# Substitutions in a minibinder against nucleoid-associated protein DC049_02235

The target is nucleoid-associated protein DC049_02235.

Target sequence: MFPDMHKLAKLAMDLQQNISRTEKEMAAMEFEASAGGDMVKVKINGQHRLVAVKISDELFAGQDREMLEDLLIAAFNQAQELAEKAKNDIIKKTAGSIDPSVIGKFT

Starting binder sequence: SEEEEVEEEGDRRLVIRRRREIDENGNAVLRFRIELTAPGKYLEVRGVLRAPSEEEAESRLDSIIDAFLEVADNSQ

This is the structural model for those sequences.
């Protein structure tokens, strides 16, 4: 049972195809989080790009620039954390569901 | 087929919505939205999963739900 280069090339190709498929699925996902209650909401997609920002009328009228900046950072970071966690968990589940020849790369 | 689950616990509300479809190639398609609302907290993910079977699509969604709840429970 000696691994050969043909088998290794197939494993690499299969893995790349599944990673690419996961990236496409992630790109169609949207992640939204808030900070300061509902004062700031941030939406990103699964490619980690900012899609939307919503600032409450209360925060905007209060003109507290530093609070606005802090809440934007917090909401953005939480949305990014969710996107990264979801991507990693999907990749793990997909690898577990794939042809054993692909899974051999992880073991 | 569409399905919605609502779980309320104290002052938090979790909603999970699914719509199951089959594409032209026979793959299972699972459209989903997960939303948590609570005092001072809002978290949402939505997307589409595509798999050779509904069982596999649901398994992938379960992974996203677990990730979602972990982030929601650990958020500041």

Nothing here rests on measurement; structures and outcomes alike are computed predictions.

1. Gly40Ser, Leu49Glu and Glu56Met alter a loop glycine that grazes target Gly37, a strand leucine resting against target Glu25, and a helix glutamate without lasting contacts. All told, the variant is predicted to bind more weakly. Ser40 gains a backbone hydrogen bond to target Gly37, but Glu49 puts a negative charge beside Glu25, and that repulsion may outweigh the gain.

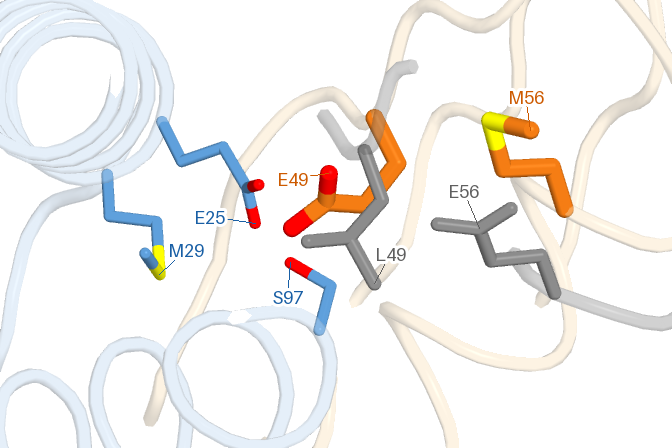
Leu49Glu and Glu56Met, with old side chains gray, new ones orange, and target Glu25, Met29 and Ser97 blue. Dashes in these pictures mark polar contacts in a single prediction; only those that persist from model to model count as bonds in the text.

2. Arg33Glu and Asp66Glu replace residues with no steady partner, while Leu49Ile reshapes the contact with target Glu25. With these substitutions, the binder is expected to bind far less avidly. No reliable binding geometry emerges, so contacts cannot explain the loss.

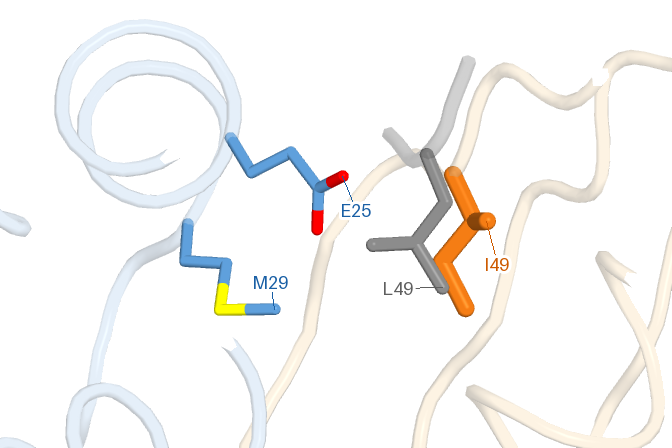
Leu49Ile with target Glu25 and Met29.

3. Phe32Leu, Ser63Asp and Glu70Thr affect, respectively, packing against target Met29, contact with target Asp89 and Lys93, and a salt bridge to target Lys85. If the binder undergoes all three, its complex is predicted to form far less readily. Its placement becomes uncertain. Repulsion from Asp89, the missing bridge and reduced packing are all possible causes.

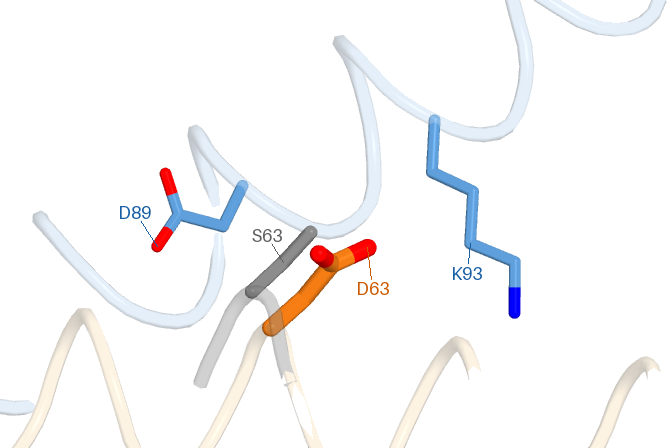
Ser63Asp with target Asp89 and Lys93.

4. Glu56Leu alone makes a helix position hydrophobic where the glutamate has no persistent target contact. In silico, it should lower affinity. The leucine finds no partner either, and binder Ser63 even gains a hydrogen bond to target Lys93, so the contacts leave this result unexplained.

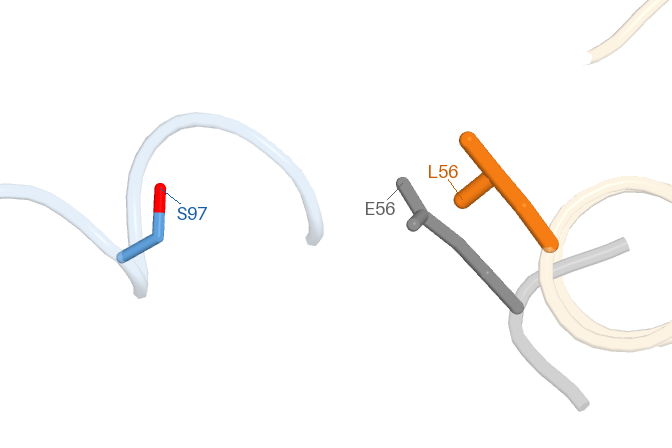
Glu56Leu with target Ser97.

5. Lys41Ala, Leu43Arg and Glu44Arg lie on the strand that pairs with the target. Binder Lys41 skims target Ser34, Leu43 lies against target Ala33, Gln78 and Leu82, and Glu44 bonds through its backbone to the like-charged target Glu32. All told, the variant binds more weakly in the model. Arg44 forms a salt bridge with Glu32 but approaches target Lys43. Arg43 hydrogen-bonds to Gln78 but leaves Ala33, and its charge may suit this largely nonpolar patch poorly.

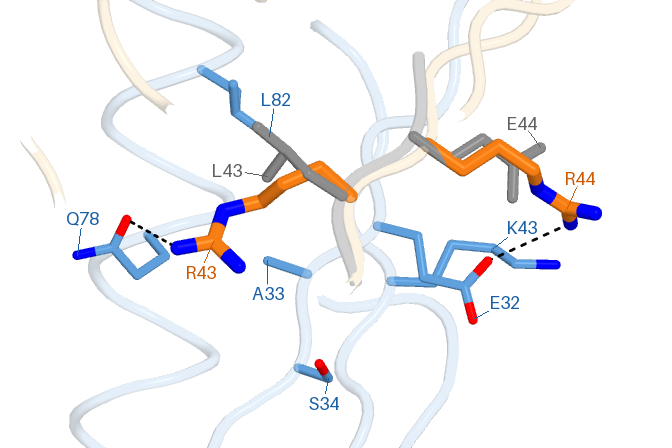
Leu43Arg and Glu44Arg with target Glu32, Ala33, Lys43, Gln78 and Leu82.

6. Arg50Tyr, Glu56Ala and Phe68Trp change an arginine whose backbone bonds to target Glu25, the unengaged glutamate, and a ring touching target Leu82. With these, the binder may well bind far less avidly, the prediction suggests. The complex has no dependable structure. Tryptophan could be too bulky beside Leu82, though its effect is not isolated.

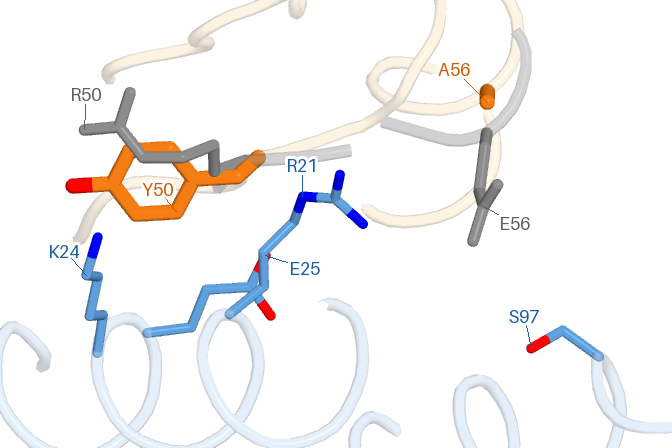
Arg50Tyr and Glu56Ala with target Arg21, Lys24, Glu25 and Ser97.

7. Tyr42Arg, Leu43Ile and Val71Ile come together. Tyr42 covers target Glu32 and Lys41 and pairs with the backbone of target Ser34, while Leu43 and Val71 both meet target Leu82. If the binder undergoes these substitutions, its complex is expected to form far less readily. No new contacts can be trusted, but losing the tyrosine ring or reshaping the packing around Leu82 could be responsible.

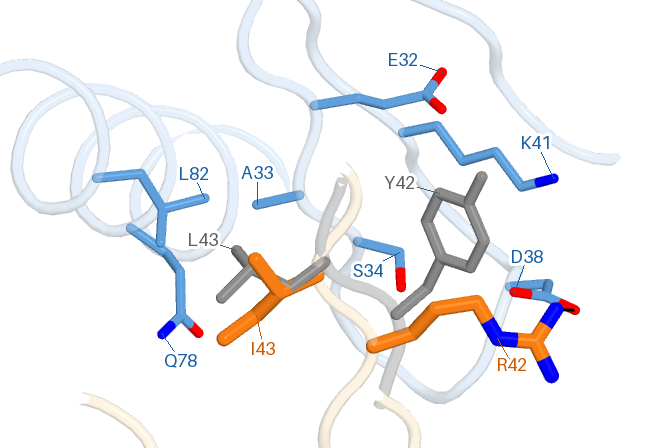
Tyr42Arg and Leu43Ile with target Glu32, Ala33, Ser34, Lys41 and Leu82.

8. Tyr42Arg is now combined with Glu44Asp, opposite target Glu32, and Ser59Gln, at a serine that brushes target Lys93. In silico, the set should lower affinity sharply. Again the binder finds no settled position. Arginine at 42 might be repelled by target Lys41, although neither trial tests it alone, and aspartate generally favors strands less than glutamate does.

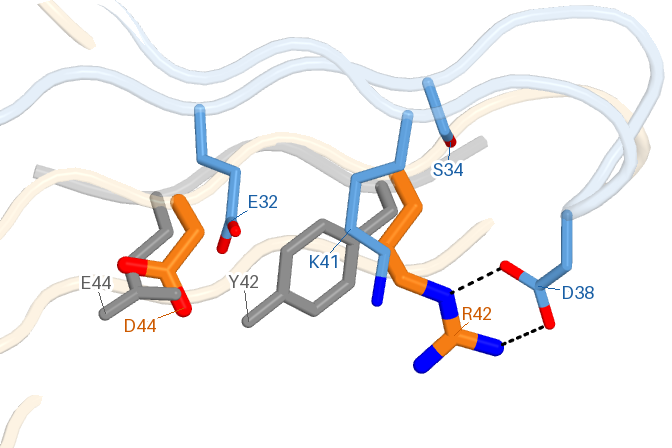
Tyr42Arg and Glu44Asp with target Glu32, Ser34, Asp38 and Lys41.

9. Leu49Val, Glu56Ala and Val71Ala shorten three side chains. Leu49 touches target Glu25, Glu56 is free, and Val71 sits among target Glu81, Leu82 and Lys85. All told, the variant is computed to bind far more weakly. Its position on the target is unresolved, perhaps because packing is thinned at two separate sites at once.

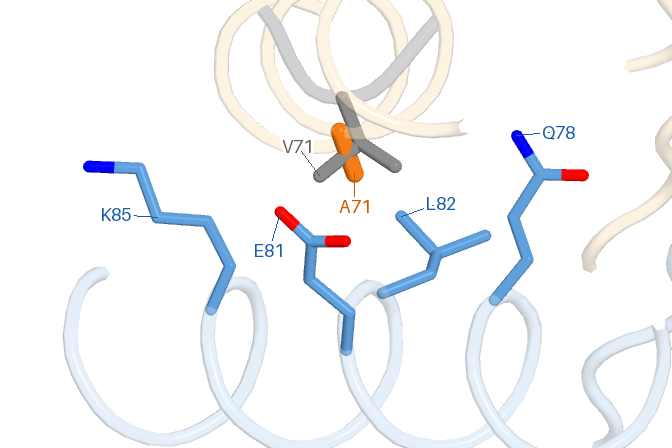
Val71Ala, overlaid on the earlier design's pose, with target Gln78, Glu81, Leu82 and Lys85.

10. Pro52Arg and Arg60Glu accompany Val71Ala, which again trims the valine beside target Leu82. Pro52 just reaches target Arg21, while Arg60 lies near that arginine and forms a salt bridge with target Glu25. With these, the binder is predicted to bind less avidly. Arg52 finds no partner, and Ala71 keeps the valine's neighbors. Glu60 bridges to Arg21 but faces Glu25, apparently exchanging one repulsion for another.

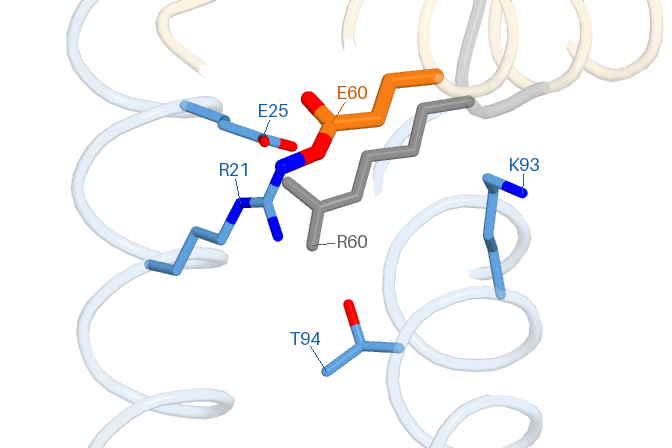
Arg60Glu with target Arg21, Glu25, Lys93 and Thr94.

11. Phe68Leu puts a smaller hydrophobic residue where the helix's ring meets target Leu82. If the binder undergoes this substitution, its complex is predicted to form more readily, and the variant replaces the starting sequence as the working design. Leu68 retains the contact, and binder Val45 now reaches Leu82 too. Removing bulk probably lets strand and helix close more snugly around that leucine.

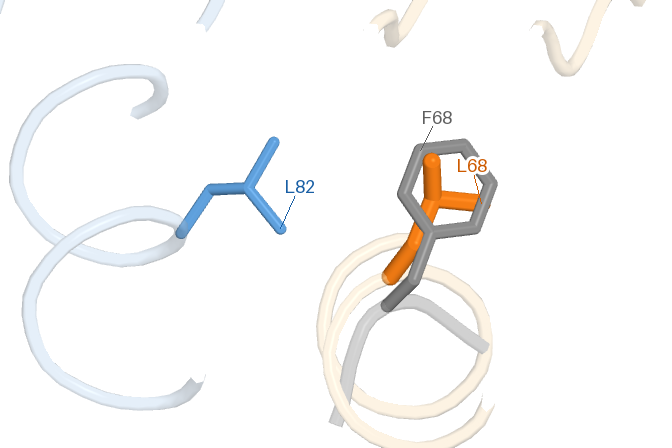
Phe68Leu with target Leu82.

12. Leu43Phe, Leu49Phe and Val71Gln enlarge three interface residues. In the working design, Leu43 touches target Ala33, Gln78 and Leu82; Leu49 touches target Glu25 and Met29; and Val71 touches target Gln78, Glu81, Leu82 and Lys85. In silico, the set should raise affinity, and all three are carried forward. Phe43 keeps Ala33 and Leu82, Phe49 extends to target Ile90, and Gln71 hydrogen-bonds to Gln78, Glu81 and Lys85, its amide being both donor and acceptor. Together these gains seem to outweigh the loss of binder Glu70's salt bridge and binder Ile64's contact with Ile90.

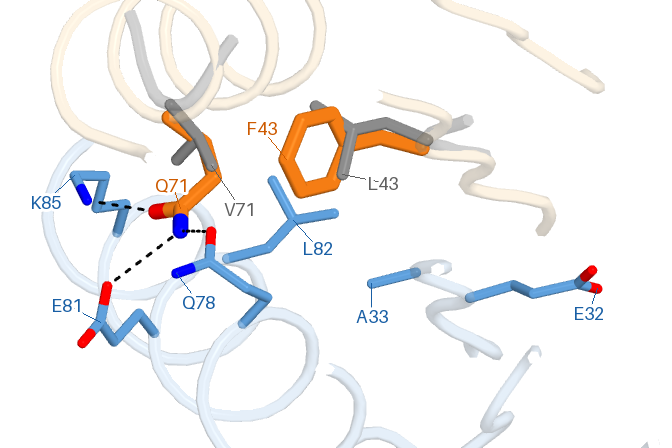
Val71Gln and Leu43Phe with target Ala33, Gln78, Glu81, Leu82 and Lys85.

13. Phe49Tyr adds a hydroxyl to the ring against target Glu25, Met29 and Ile90, while Ala67Trp and Glu70Trp replace two neighbors of target Lys85, the alanine also touching target Ala86. All told, the variant is expected to bind far more weakly. The binder shifts: Tyr49 retains only Met29, Trp67 lies over target Glu81, Leu82 and Lys85, and Trp70 has no stable contact. The snug site at 67 may have no room for an indole.

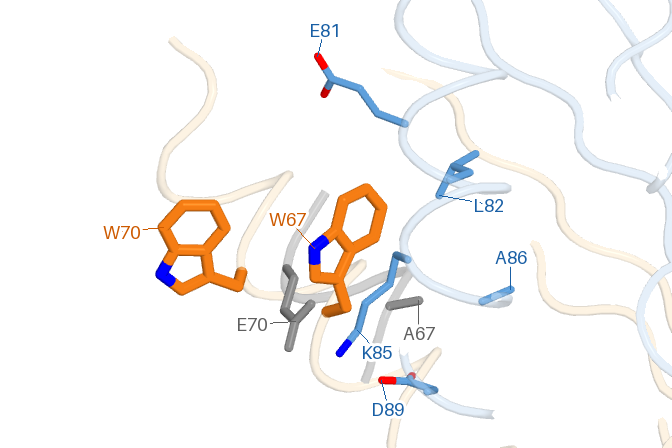
Ala67Trp and Glu70Trp with target Glu81, Leu82, Lys85, Ala86 and Asp89.

14. Arg60Ile alone replaces the arginine that lies along target Glu25 and pairs with its charge. With this substitution, the binder is predicted to bind far less avidly. No well-defined complex results. Since the Glu60 variant still docks, this position seems to need a charged side chain that can pair with target Glu25 or Arg21.

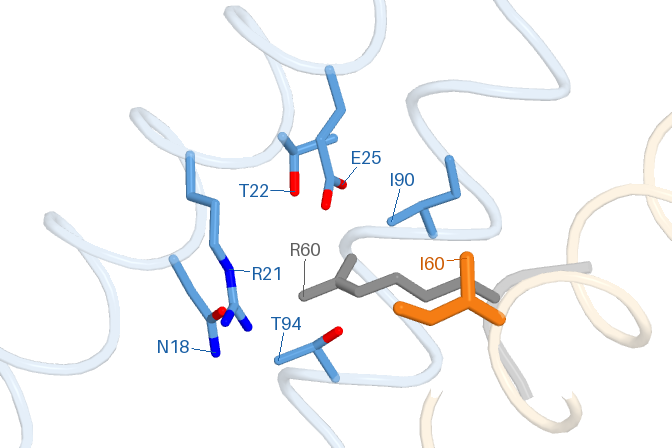
Arg60Ile, overlaid on the earlier design's pose, with target Arg21, Glu25 and Ile90.

15. Phe49Gly removes the ring over target Met29 and Ile90, Ala67Leu enlarges the residue facing target Ala86, and Gln71Asn shortens the amide bonded to target Gln78, Glu81 and Lys85. If the binder undergoes all three, its modelled complex forms far less readily. The geometry is too uncertain to read, and lost packing, crowding and shorter reach could each contribute.

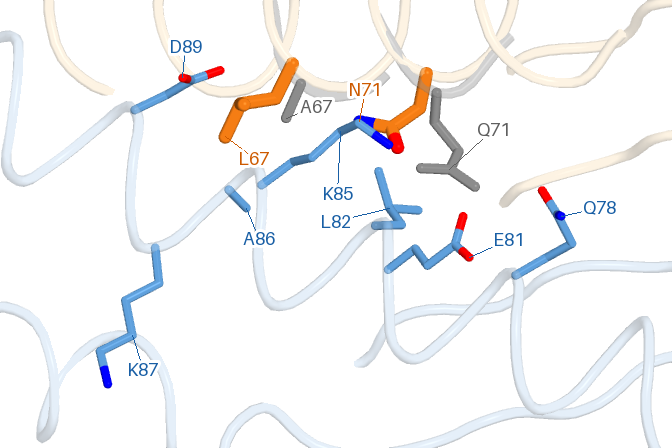
Gln71Asn and Ala67Leu, overlaid on the earlier design's pose, with target Gln78, Glu81, Lys85 and Ala86.

16. Glu44Leu, Ala57Val and Leu68Val change the acid beside target Glu32, an alanine without steady contacts, and the leucine against target Leu82. In silico, they should raise affinity, and all enter the working design. Leu44 keeps the backbone bond and rests against Glu32. Val57 stays unengaged and Val68 scarcely reaches Leu82, while binder Ile64 gains target Ala86 and Ile90. Relieved repulsion and closer helix packing plausibly outweigh the losses, which include a salt bridge that binder Glu56 has by now formed with target Arg21.

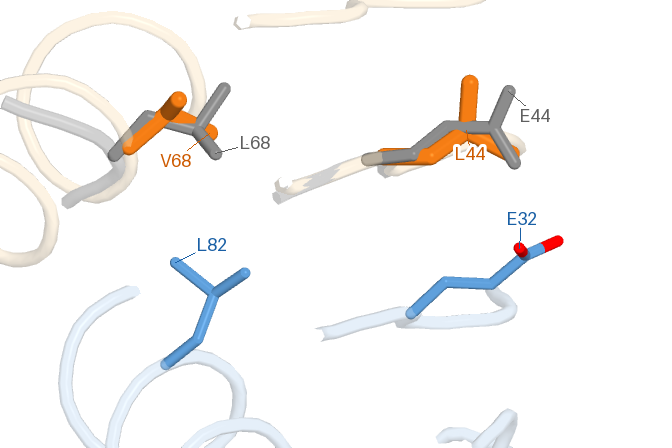
Glu44Leu and Leu68Val with target Glu32 and Leu82.

17. Asp66Thr, Val68Ile and Glu70Arg all lie on the helix. Asp66 now forms a salt bridge with target Lys93, Val68 grazes target Leu82, and Glu70 leans on target Lys85 near target Asp89. All told, the variant is predicted to bind about as strongly, and it is not adopted. Arg70 bridges to Asp89 and Ile68 meets Leu82, but Thr66 gives up the Lys93 bridge, so gains and losses may cancel.

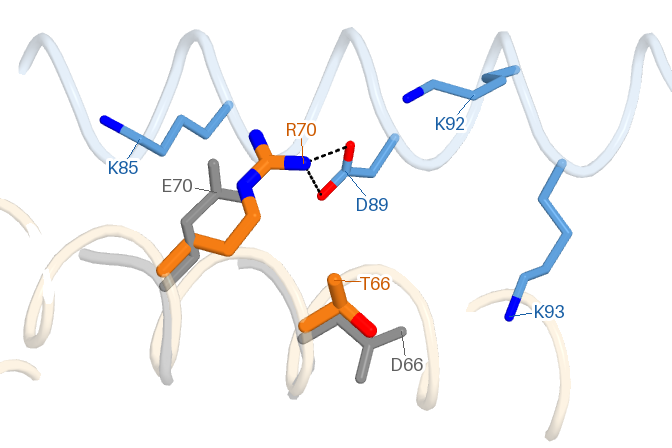
Glu70Arg and Asp66Thr with target Lys85, Asp89, Lys92 and Lys93.

18. Ser75Asn alters a residue at the helix's end that lightly touches target Gln78. With it, the binder is expected to bind much as before, and the working design stands. Asn75 makes no lasting contact, suggesting a peripheral position. Binder Asp66 loses its bridge to target Lys93 without evident cost.

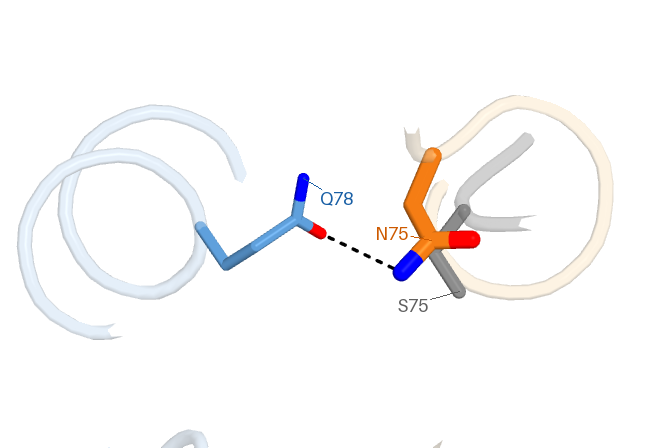
Ser75Asn with target Gln78.

19. Asn74Ile replaces a polar residue at the fringe of target Lys85. If the binder undergoes this substitution, its complex is predicted to form about as readily, and the working design is unchanged. Ile74 also only brushes the lysine, probably burying too little surface to matter.

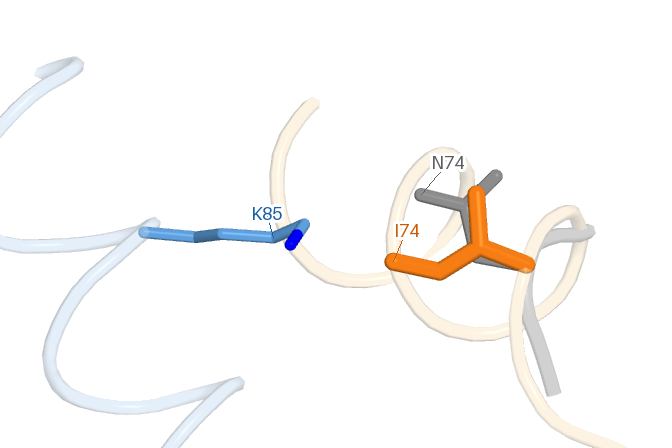
Asn74Ile with target Lys85.

The best design overall is that of trial 16, which is predicted to bind far better than the start. It carries Leu43Phe, Glu44Leu, Leu49Phe, Ala57Val, Phe68Val and Val71Gln.

Final binder sequence: SEEEEVEEEGDRRLVIRRRREIDENGNAVLRFRIELTAPGKYFLVRGVFRAPSEEEVESRLDSIIDAVLEQADNSQ

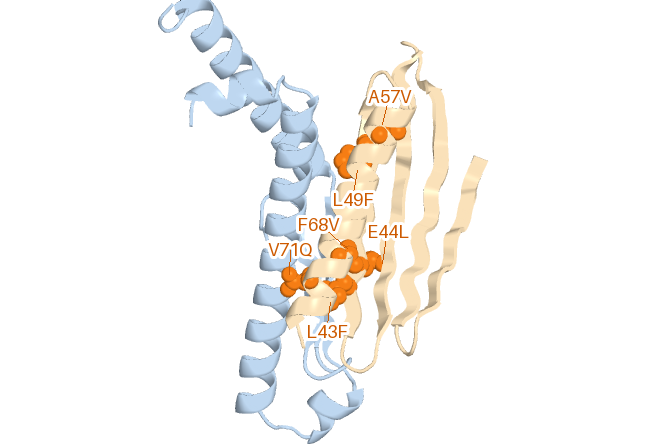
The final complex, with the target pale blue, the binder pale orange, and side chains that differ from the start as orange spheres.

The predictions favor a binder whose strand pairs, through the backbones of residues 42, 44 and 46, with target Ser34, Glu32 and Glu30. Two hydrophobic clusters support it: binder Phe43 and Val45 cover target Phe31, Ala33 and Leu82, while binder Phe32, Phe49 and Ile64 cover target Met29, Ala86 and Ile90. Single substitutions support arginine at binder position 60, facing target Glu25, and an aliphatic residue smaller than phenylalanine at 68. Evidence from combinations alone favors aromatic rings at 42, 43 and 49, leucine at 44, alanine at 67 and a hydrogen-bonding glutamine at 71. Positions 66, 70, 74 and 75 appear to allow some variation.

The predictions disfavor isoleucine at 60 and, for unclear reasons, leucine in place of Glu56. Less certainly, they also argue against acids at 49 or 63, arginine at 42 or 43, a shortened side chain at 49, and large side chains at 67 or 68, where the binder's helix lies close against the target's.